Researcher: The target is a bacterial transporter, possibly just one domain of it.

Target sequence: MGDFSAFLIHHSSLNMDPLHGVKLETIVTELVEEFGFERLGKLIPINCFISNPSIKSSLTFLRKTPWARTKVEELYINRIVNIRNSE

Starting minibinder: SLSEEDEEIIRKVIESTIRMLEYLEEQVKKARKMPDFELAERAIEIFEEYIEGGEEINKTLKDPELAEKLENLKEAVEKLKRELKERKAKAAAQ

Predicted complex (target, then binder):
């Protein structure tokens, strides 16, 4: 039951994750600068990147949508790993 | 057309989503054992949000393994909802 309680906390609250200390705004801004909304919508085909996308509207959606935020954060982490491997 | 880099990223998105759905299916099993009905109902809301998200992504990606995992999770969640309704009815009859 501890694992299930941790699940609820992790997916329904502001508890710590691997990107602690990196603001969602920074994540979204950097991904949009690198990929643009068009390419981002092909990689993660969610409505906030496809339909009249903006950084503000994407942040609003992602802050309240844990599944979508998780996908965006995973892409950001993967990008960081790829940059380090290219060095 | 998609670059090789984009195809690799998409494969990782699919794989990550499949692992997430498999993890959620395990959490459904734990939710069936929850004595607190309100927490179980909150968990169902979370499961359904993830199902909707996976379905939204797979409208474009059309991955058959992802579709299978989505169907498996949907079935597990529907079973949980039925069982919770029965448990609530039994508790109310006490």
């Amino acid at each position: 039951m501890g694992d299930f309680s941790a699940f609820l906390i992790h997916h329904s609250s502001l508890n710590m994750d691997p990107l602690h200390g990196v603001k969602l705004e920074t994540i979204v801004t950097e991904l949009v600068e690198e990929f643009g909304f068009e390419r981002l919508g092909k990689l993660i085909p969610i409505n906030c990147f496809i339909s009249n996308p903006s950084i503000k509207s994407s942040l609003t959606f992602l802050r309240k949508t844990p599944w979508a935020r998780t996908k965006v954060e995973e892409l950001y982490i993967n990008r960081i790993v790829n940059i380090r491997n290219s060095e | 057309s998609l670059s090789e880099e984009d195809e690799e990223i998409i494969r990782k998105v699919i794989e990550s989503t499949i692992r997430m759905l498999e993890y959620l299916e395990e959490q459904v099993k734990k939710a069936r054992k929850m004595p607190d009905f309100e927490l179980a109902e909150r968990a169902i809301e979370i499961f359904e949000e993830y199902i909707e998200g996976g379905e939204e992504i797979n409208k474009t990606l059309k991955d058959p393994e992802l579709a299978e995992k989505l169907e498996n999770l949907k079935e597990a969640v529907e079973k949980l909802k039925r069982e919770l309704k029965e448990r609530k009815a039994k508790a109310a009859a006490q």

Modeller: All structures and binding effects here are computational predictions, not experimental measurements.

Researcher: The first trial changes Glu49 to Ile in the binder's second helix. What happens?

Modeller: Predicted affinity decreases sharply. Glu49 only grazes the target's Pro66 and Trp67, and the variant has no reliable docked position. Such faint contacts do not explain the loss. The starting design remains the incumbent, our running best.

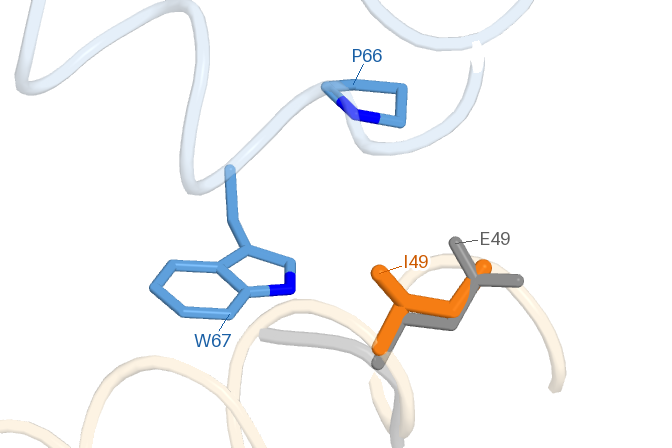
Glu49 to Ile overlaid on the incumbent's pose near Pro66 and Trp67, with the old side chain gray, the new one orange and target residues blue. Each close-up shows one of several predicted models, with close polar atoms joined by dashes; the discussion ignores those that don't recur across predictions.

Researcher: What about Lys30 to Glu in the first helix, with Arg42 to Tyr in the second?

Modeller: The pair is predicted to be strongly deleterious, leaving the binding mode uncertain. Lys30 forms a salt bridge with the target's Asp3 and rests against its Phe4, while Arg42 has no stable contact. Glutamate might repel Asp3, but the edits are not tested separately.

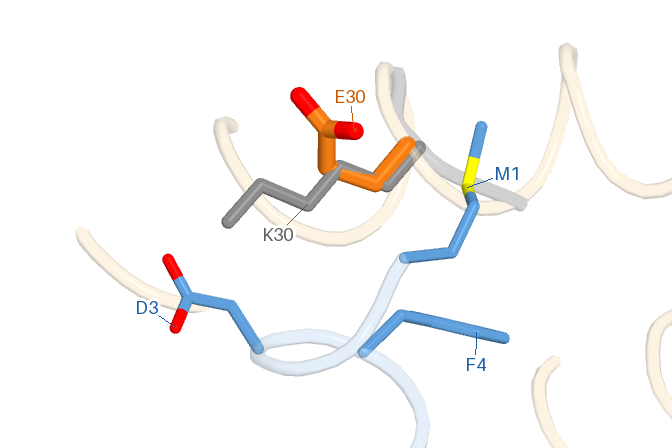
Lys30 to Glu overlaid on the incumbent's pose, near target Met1, Asp3 and Phe4.

Researcher: And Lys30 to Arg with Arg42 to Glu?

Modeller: Predicted affinity increases, and this becomes the incumbent. Arg30 keeps the positive charge but only brushes the target's Asp3 and Phe4, and Glu42 makes no lasting contact. The contacts do not account for the gain, and neither edit can be credited alone.

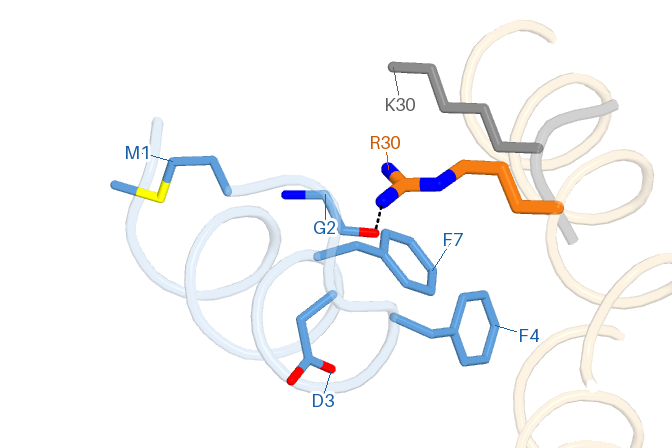
Lys30 to Arg beside target Asp3, Phe4 and Phe7.

Researcher: How does Ser16 to Arg, in the first helix, fare?

Modeller: It is predicted to be highly deleterious. Ser16 hydrogen-bonds to the target's helical residues Lys71 and Glu74, whereas the variant cannot be placed with confidence. Arginine may be too long for a site that suits a small hydroxyl, and may also repel Lys71.

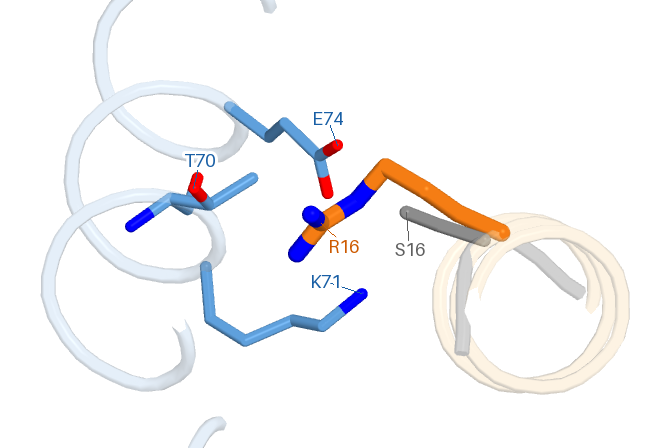
Ser16 to Arg overlaid on the incumbent's pose, near target Lys71 and Glu74.

Researcher: Next come Glu49 to Tyr and Tyr50 to Glu, neighbours in the second helix.

Modeller: Predicted affinity decreases greatly. Position 49 shifts from grazing the target's Trp67 to grazing its Lys64 and Thr65. Glu50 retains the tyrosine's hydrogen bond to target His11 and its packing against His11 and Trp67, so lost contacts are not the explanation. A carboxylate may suit that aromatic setting poorly, though either edit could be responsible.

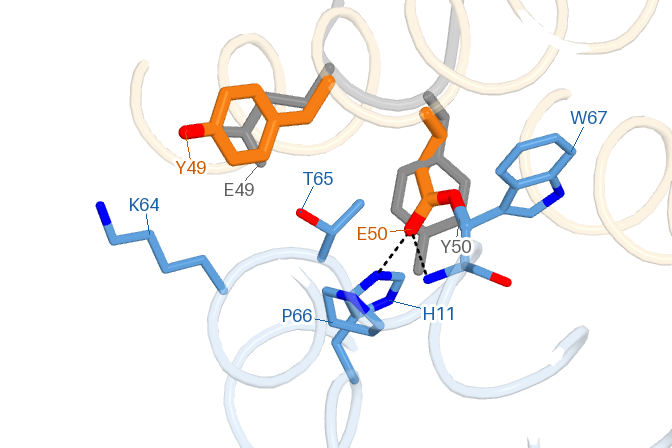
Glu49 to Tyr and Tyr50 to Glu, near target His11, Lys64, Thr65 and Trp67.

Researcher: What does Gln27 to Ile do in the first helix?

Modeller: It is predicted to be neutral, so the incumbent stays. Gln27 lies against the target's Phe7, and isoleucine reaches its Phe4 too. Hydrophobic packing suits those rings, but changes elsewhere may offset it, including the lost hydrogen bond from binder Lys12 to target Asn78.

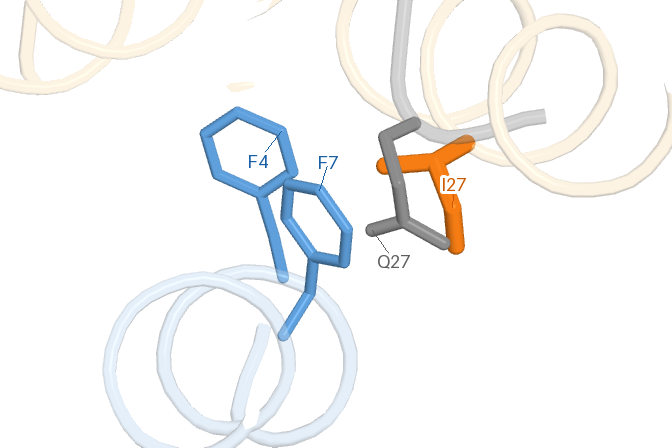
Gln27 to Ile beside target Phe4 and Phe7.

Researcher: And Glu56 to Ile in the second helix?

Modeller: Predicted affinity is essentially unchanged, and the edit is not kept. Glu56 skims the target's Pro45, Ile46 and Asn47, while isoleucine leans on its Trp67 instead. The charge appears dispensable here.

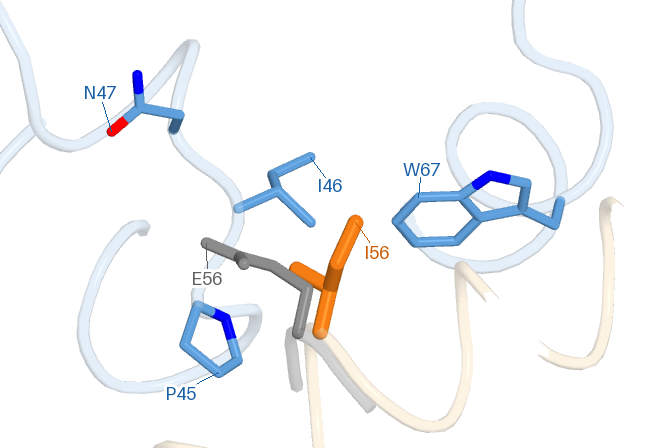
Glu56 to Ile among target Pro45, Ile46, Asn47 and Trp67.

Researcher: Suppose we combine Ser16 to Ala with Glu56 to Gln.

Modeller: A large decrease in affinity is predicted, with no dependable pose. Alanine lacks the hydroxyl that bonds to the target's Lys71 and Glu74. Since position 56 makes only light contact and tolerates isoleucine, the serine is the likelier cause, though this trial does not isolate it.

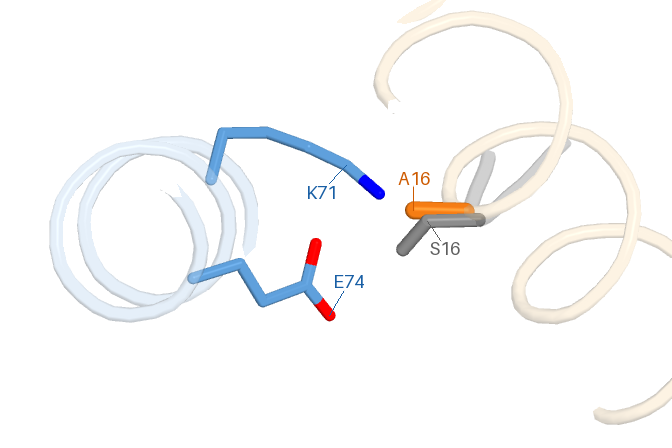
Ser16 to Ala overlaid on the incumbent's pose, near target Lys71 and Glu74.

Researcher: What about Ile9 to Val in the first helix and Gly53 to Ile in the second?

Modeller: Together they are predicted to be severely deleterious, and the docking becomes uncertain. Ile9 nestles against the target's Leu43 and Leu75, and Gly53 just reaches its Trp67. Valine could leave a gap, or the new isoleucine could crowd the tryptophan.

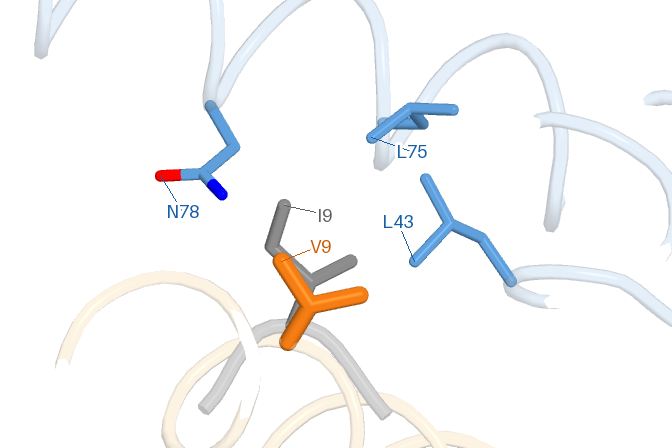
Ile9 to Val overlaid on the incumbent's pose, near target Leu43, Leu75 and Asn78.

Researcher: And Gly53 to Ile by itself?

Modeller: Predicted affinity again decreases steeply, with no convincing pose. Glycine's lack of a side chain probably lets the helix approach the target's Trp67, so even a faint contact can mark a tight space. This edit could explain the previous result, leaving valine's effect unknown.

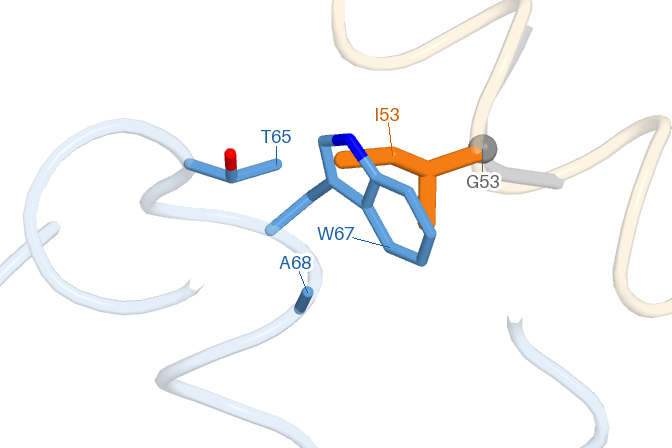
Gly53 to Ile overlaid on the incumbent's pose, near target Thr65, Trp67 and Ala68.

Researcher: What comes of Leu39 to Tyr, early in the second helix?

Modeller: It is predicted to be beneficial and joins the incumbent. Leucine grazes the target's Phe4 and Ser5, and tyrosine its Met1 and Gly2. Binder Tyr23 gains packing on target Leu8, while binder Leu24 and Ala31 lose theirs on target Phe7 and Phe4. The gain may reflect this rearrangement more than the ring's own contacts.

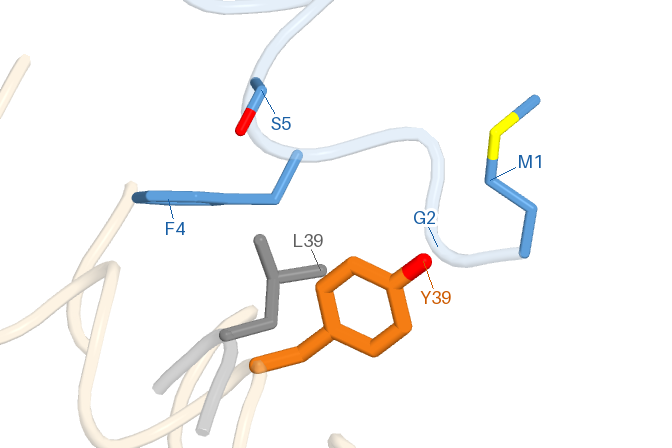
Leu39 to Tyr near target Met1, Gly2, Phe4 and Ser5.

Researcher: Back in the first helix, what about Arg30 to Trp?

Modeller: Predicted affinity decreases. Arg30 now lies against the target's Phe7, whereas tryptophan settles on its terminal Met1, and binder Tyr23 loses target Leu8. A long, flexible, positive side chain may fit here better than a rigid ring.

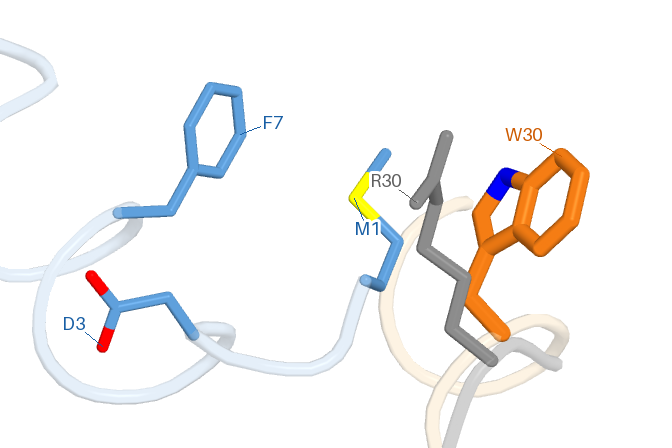
Arg30 to Trp near target Met1, Asp3 and Phe7.

Researcher: And Ser16 to Ala together with Gly53 to Ile?

Modeller: The combination is predicted to be very deleterious, with no trustworthy placement. It removes the hydroxyl bonded to the target's Lys71 and Glu74 and adds bulk by its Trp67. Gly53 to Ile already causes a large drop alone, so this says little about alanine.

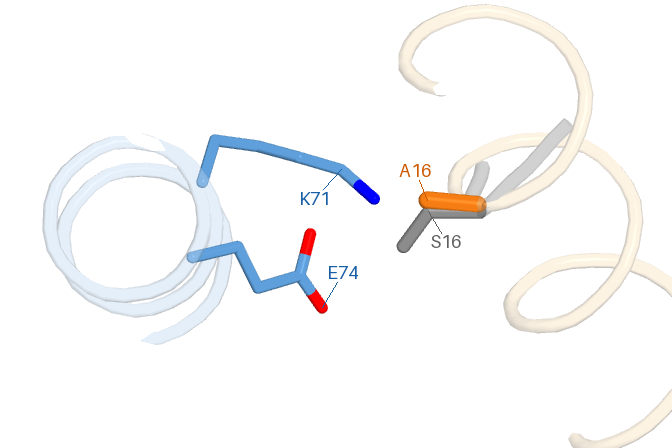
Ser16 to Ala overlaid on the incumbent's pose, beside target Lys71 and Glu74.

Researcher: How about Leu24 to Gln in the first helix?

Modeller: An increase in affinity is predicted, giving a new incumbent. Leucine packs against the target's Leu8, whereas glutamine hydrogen-bonds to that residue's backbone. Leu8 ends a helix, where backbone groups often lack partners, which may favor an amide. Binder Met20 also gains packing on target His10 and Trp67.

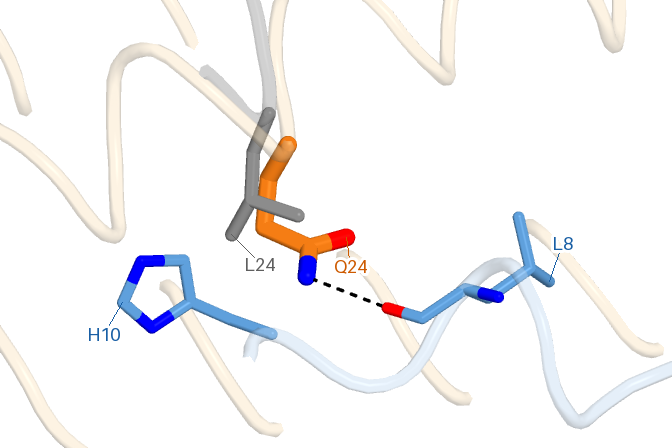
Leu24 to Gln beside target Leu8 and His10.

Researcher: What of Lys12 to Leu in the first helix, with Leu61 to Phe in the second?

Modeller: The pair is predicted to be neutral and is not carried forward. Either residue at position 12 only brushes the target's Asn78, and either at 61 rests on its loop residue Pro45. The larger ring seems to find nothing extra.

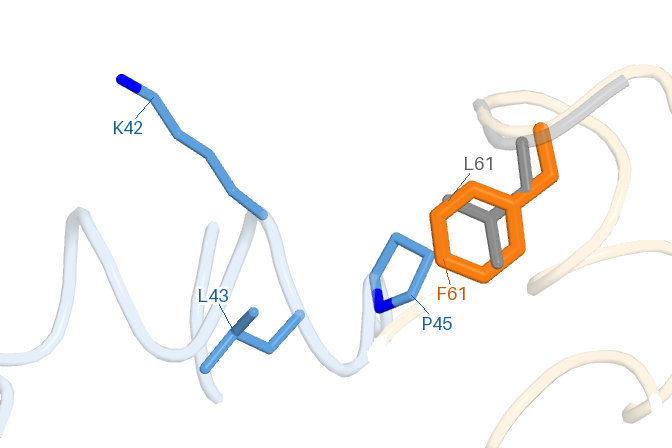
Leu61 to Phe near target Lys42, Leu43 and Pro45.

Researcher: And Tyr39 to Gly in the second helix?

Modeller: Predicted affinity holds about level, and tyrosine stays. Tyr39 by now packs against the target's Phe4. Glycine gives that up, but binder Arg30 and Ala31 move onto Phe4 and may compensate. The ring is evidently not essential in this design.

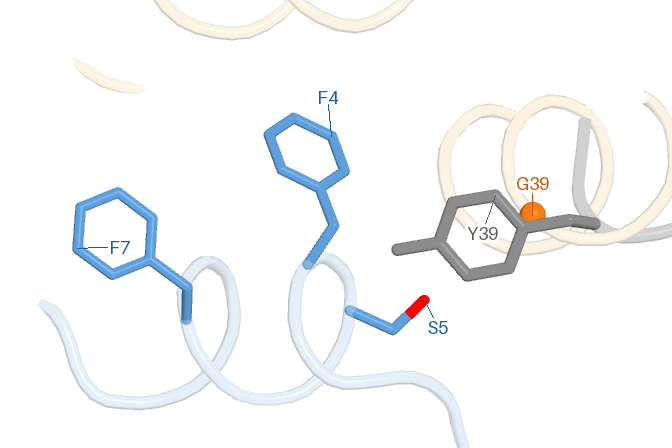
Tyr39 to Gly near target Phe4, Ser5 and Phe7.

Researcher: What does Met20 to Asp do in the first helix?

Modeller: It is predicted to be neutral, so methionine remains. Aspartate swaps packing on the target's His10 and Trp67 for a salt bridge with its Lys71. Binder Tyr23 and Gln24 also lose their hydrogen bonds to the target backbone, and the gains and losses may cancel.

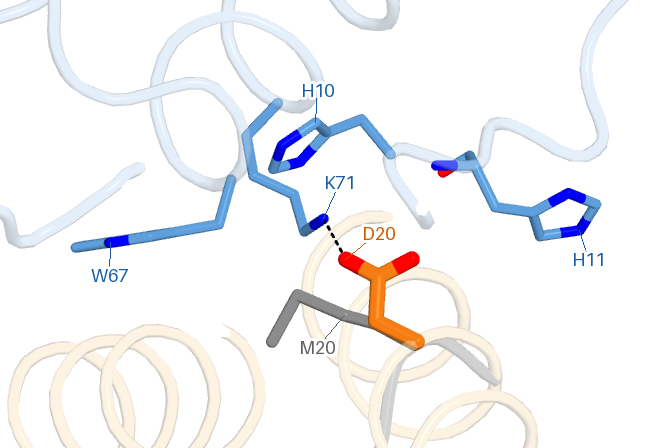
Met20 to Asp among target His10, His11, Trp67 and Lys71.

Researcher: Which design is best overall?

Modeller: The one carrying Leu24 to Gln, Lys30 to Arg, Leu39 to Tyr and Arg42 to Glu. Its predicted affinity is far above the starting design's, and its interface is modelled with confidence.

Final sequence: SLSEEDEEIIRKVIESTIRMLEYQEEQVKRARKMPDFEYAEEAIEIFEEYIEGGEEINKTLKDPELAEKLENLKEAVEKLKRELKERKAKAAAQ

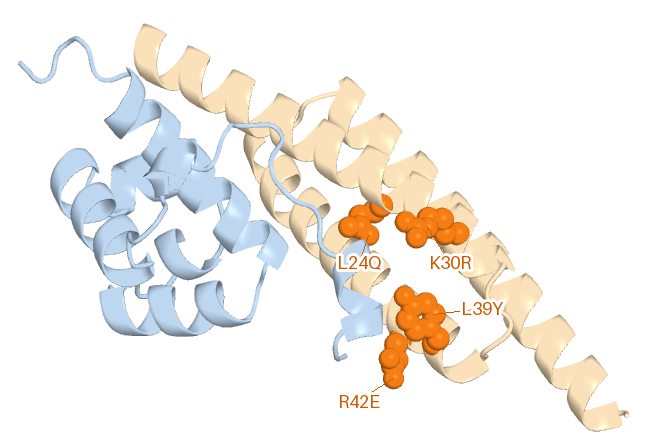
The final complex, with the target pale blue, the binder pale orange and side chains that differ from the start as orange spheres.

Researcher: So what does this target want from a binder?

Modeller: The predictions favor a small hydroxyl at binder position 16, bonding to target Lys71 and Glu74, and glycine at 53 beside target Trp67. At the target's first helix, they favor an amide at 24 for the Leu8 backbone and arginine at 30 against Phe7, which arrives paired with Glu42. Tyrosine at 39 helps initially but later proves replaceable.

Other parts of the modelled interface are less tested. The binder's acidic Glu5 and Asp6 pair with target Arg39, and its hydrophobic Ile9 and Ile10 cover target Leu43. Its aromatic Tyr23 and Tyr50 pack on target His10 and bond to nearby backbone, while its Ile57, Thr60 and Leu61 surround target Pro45.

The predictions argue against arginine at 16, isoleucine at 49 or 53, and tryptophan at 30. They also disfavor Ala16, Glu30 and Glu50, though only as tested alongside other edits. Extra hydrophobic contact at 27 or 56 brings no predicted gain.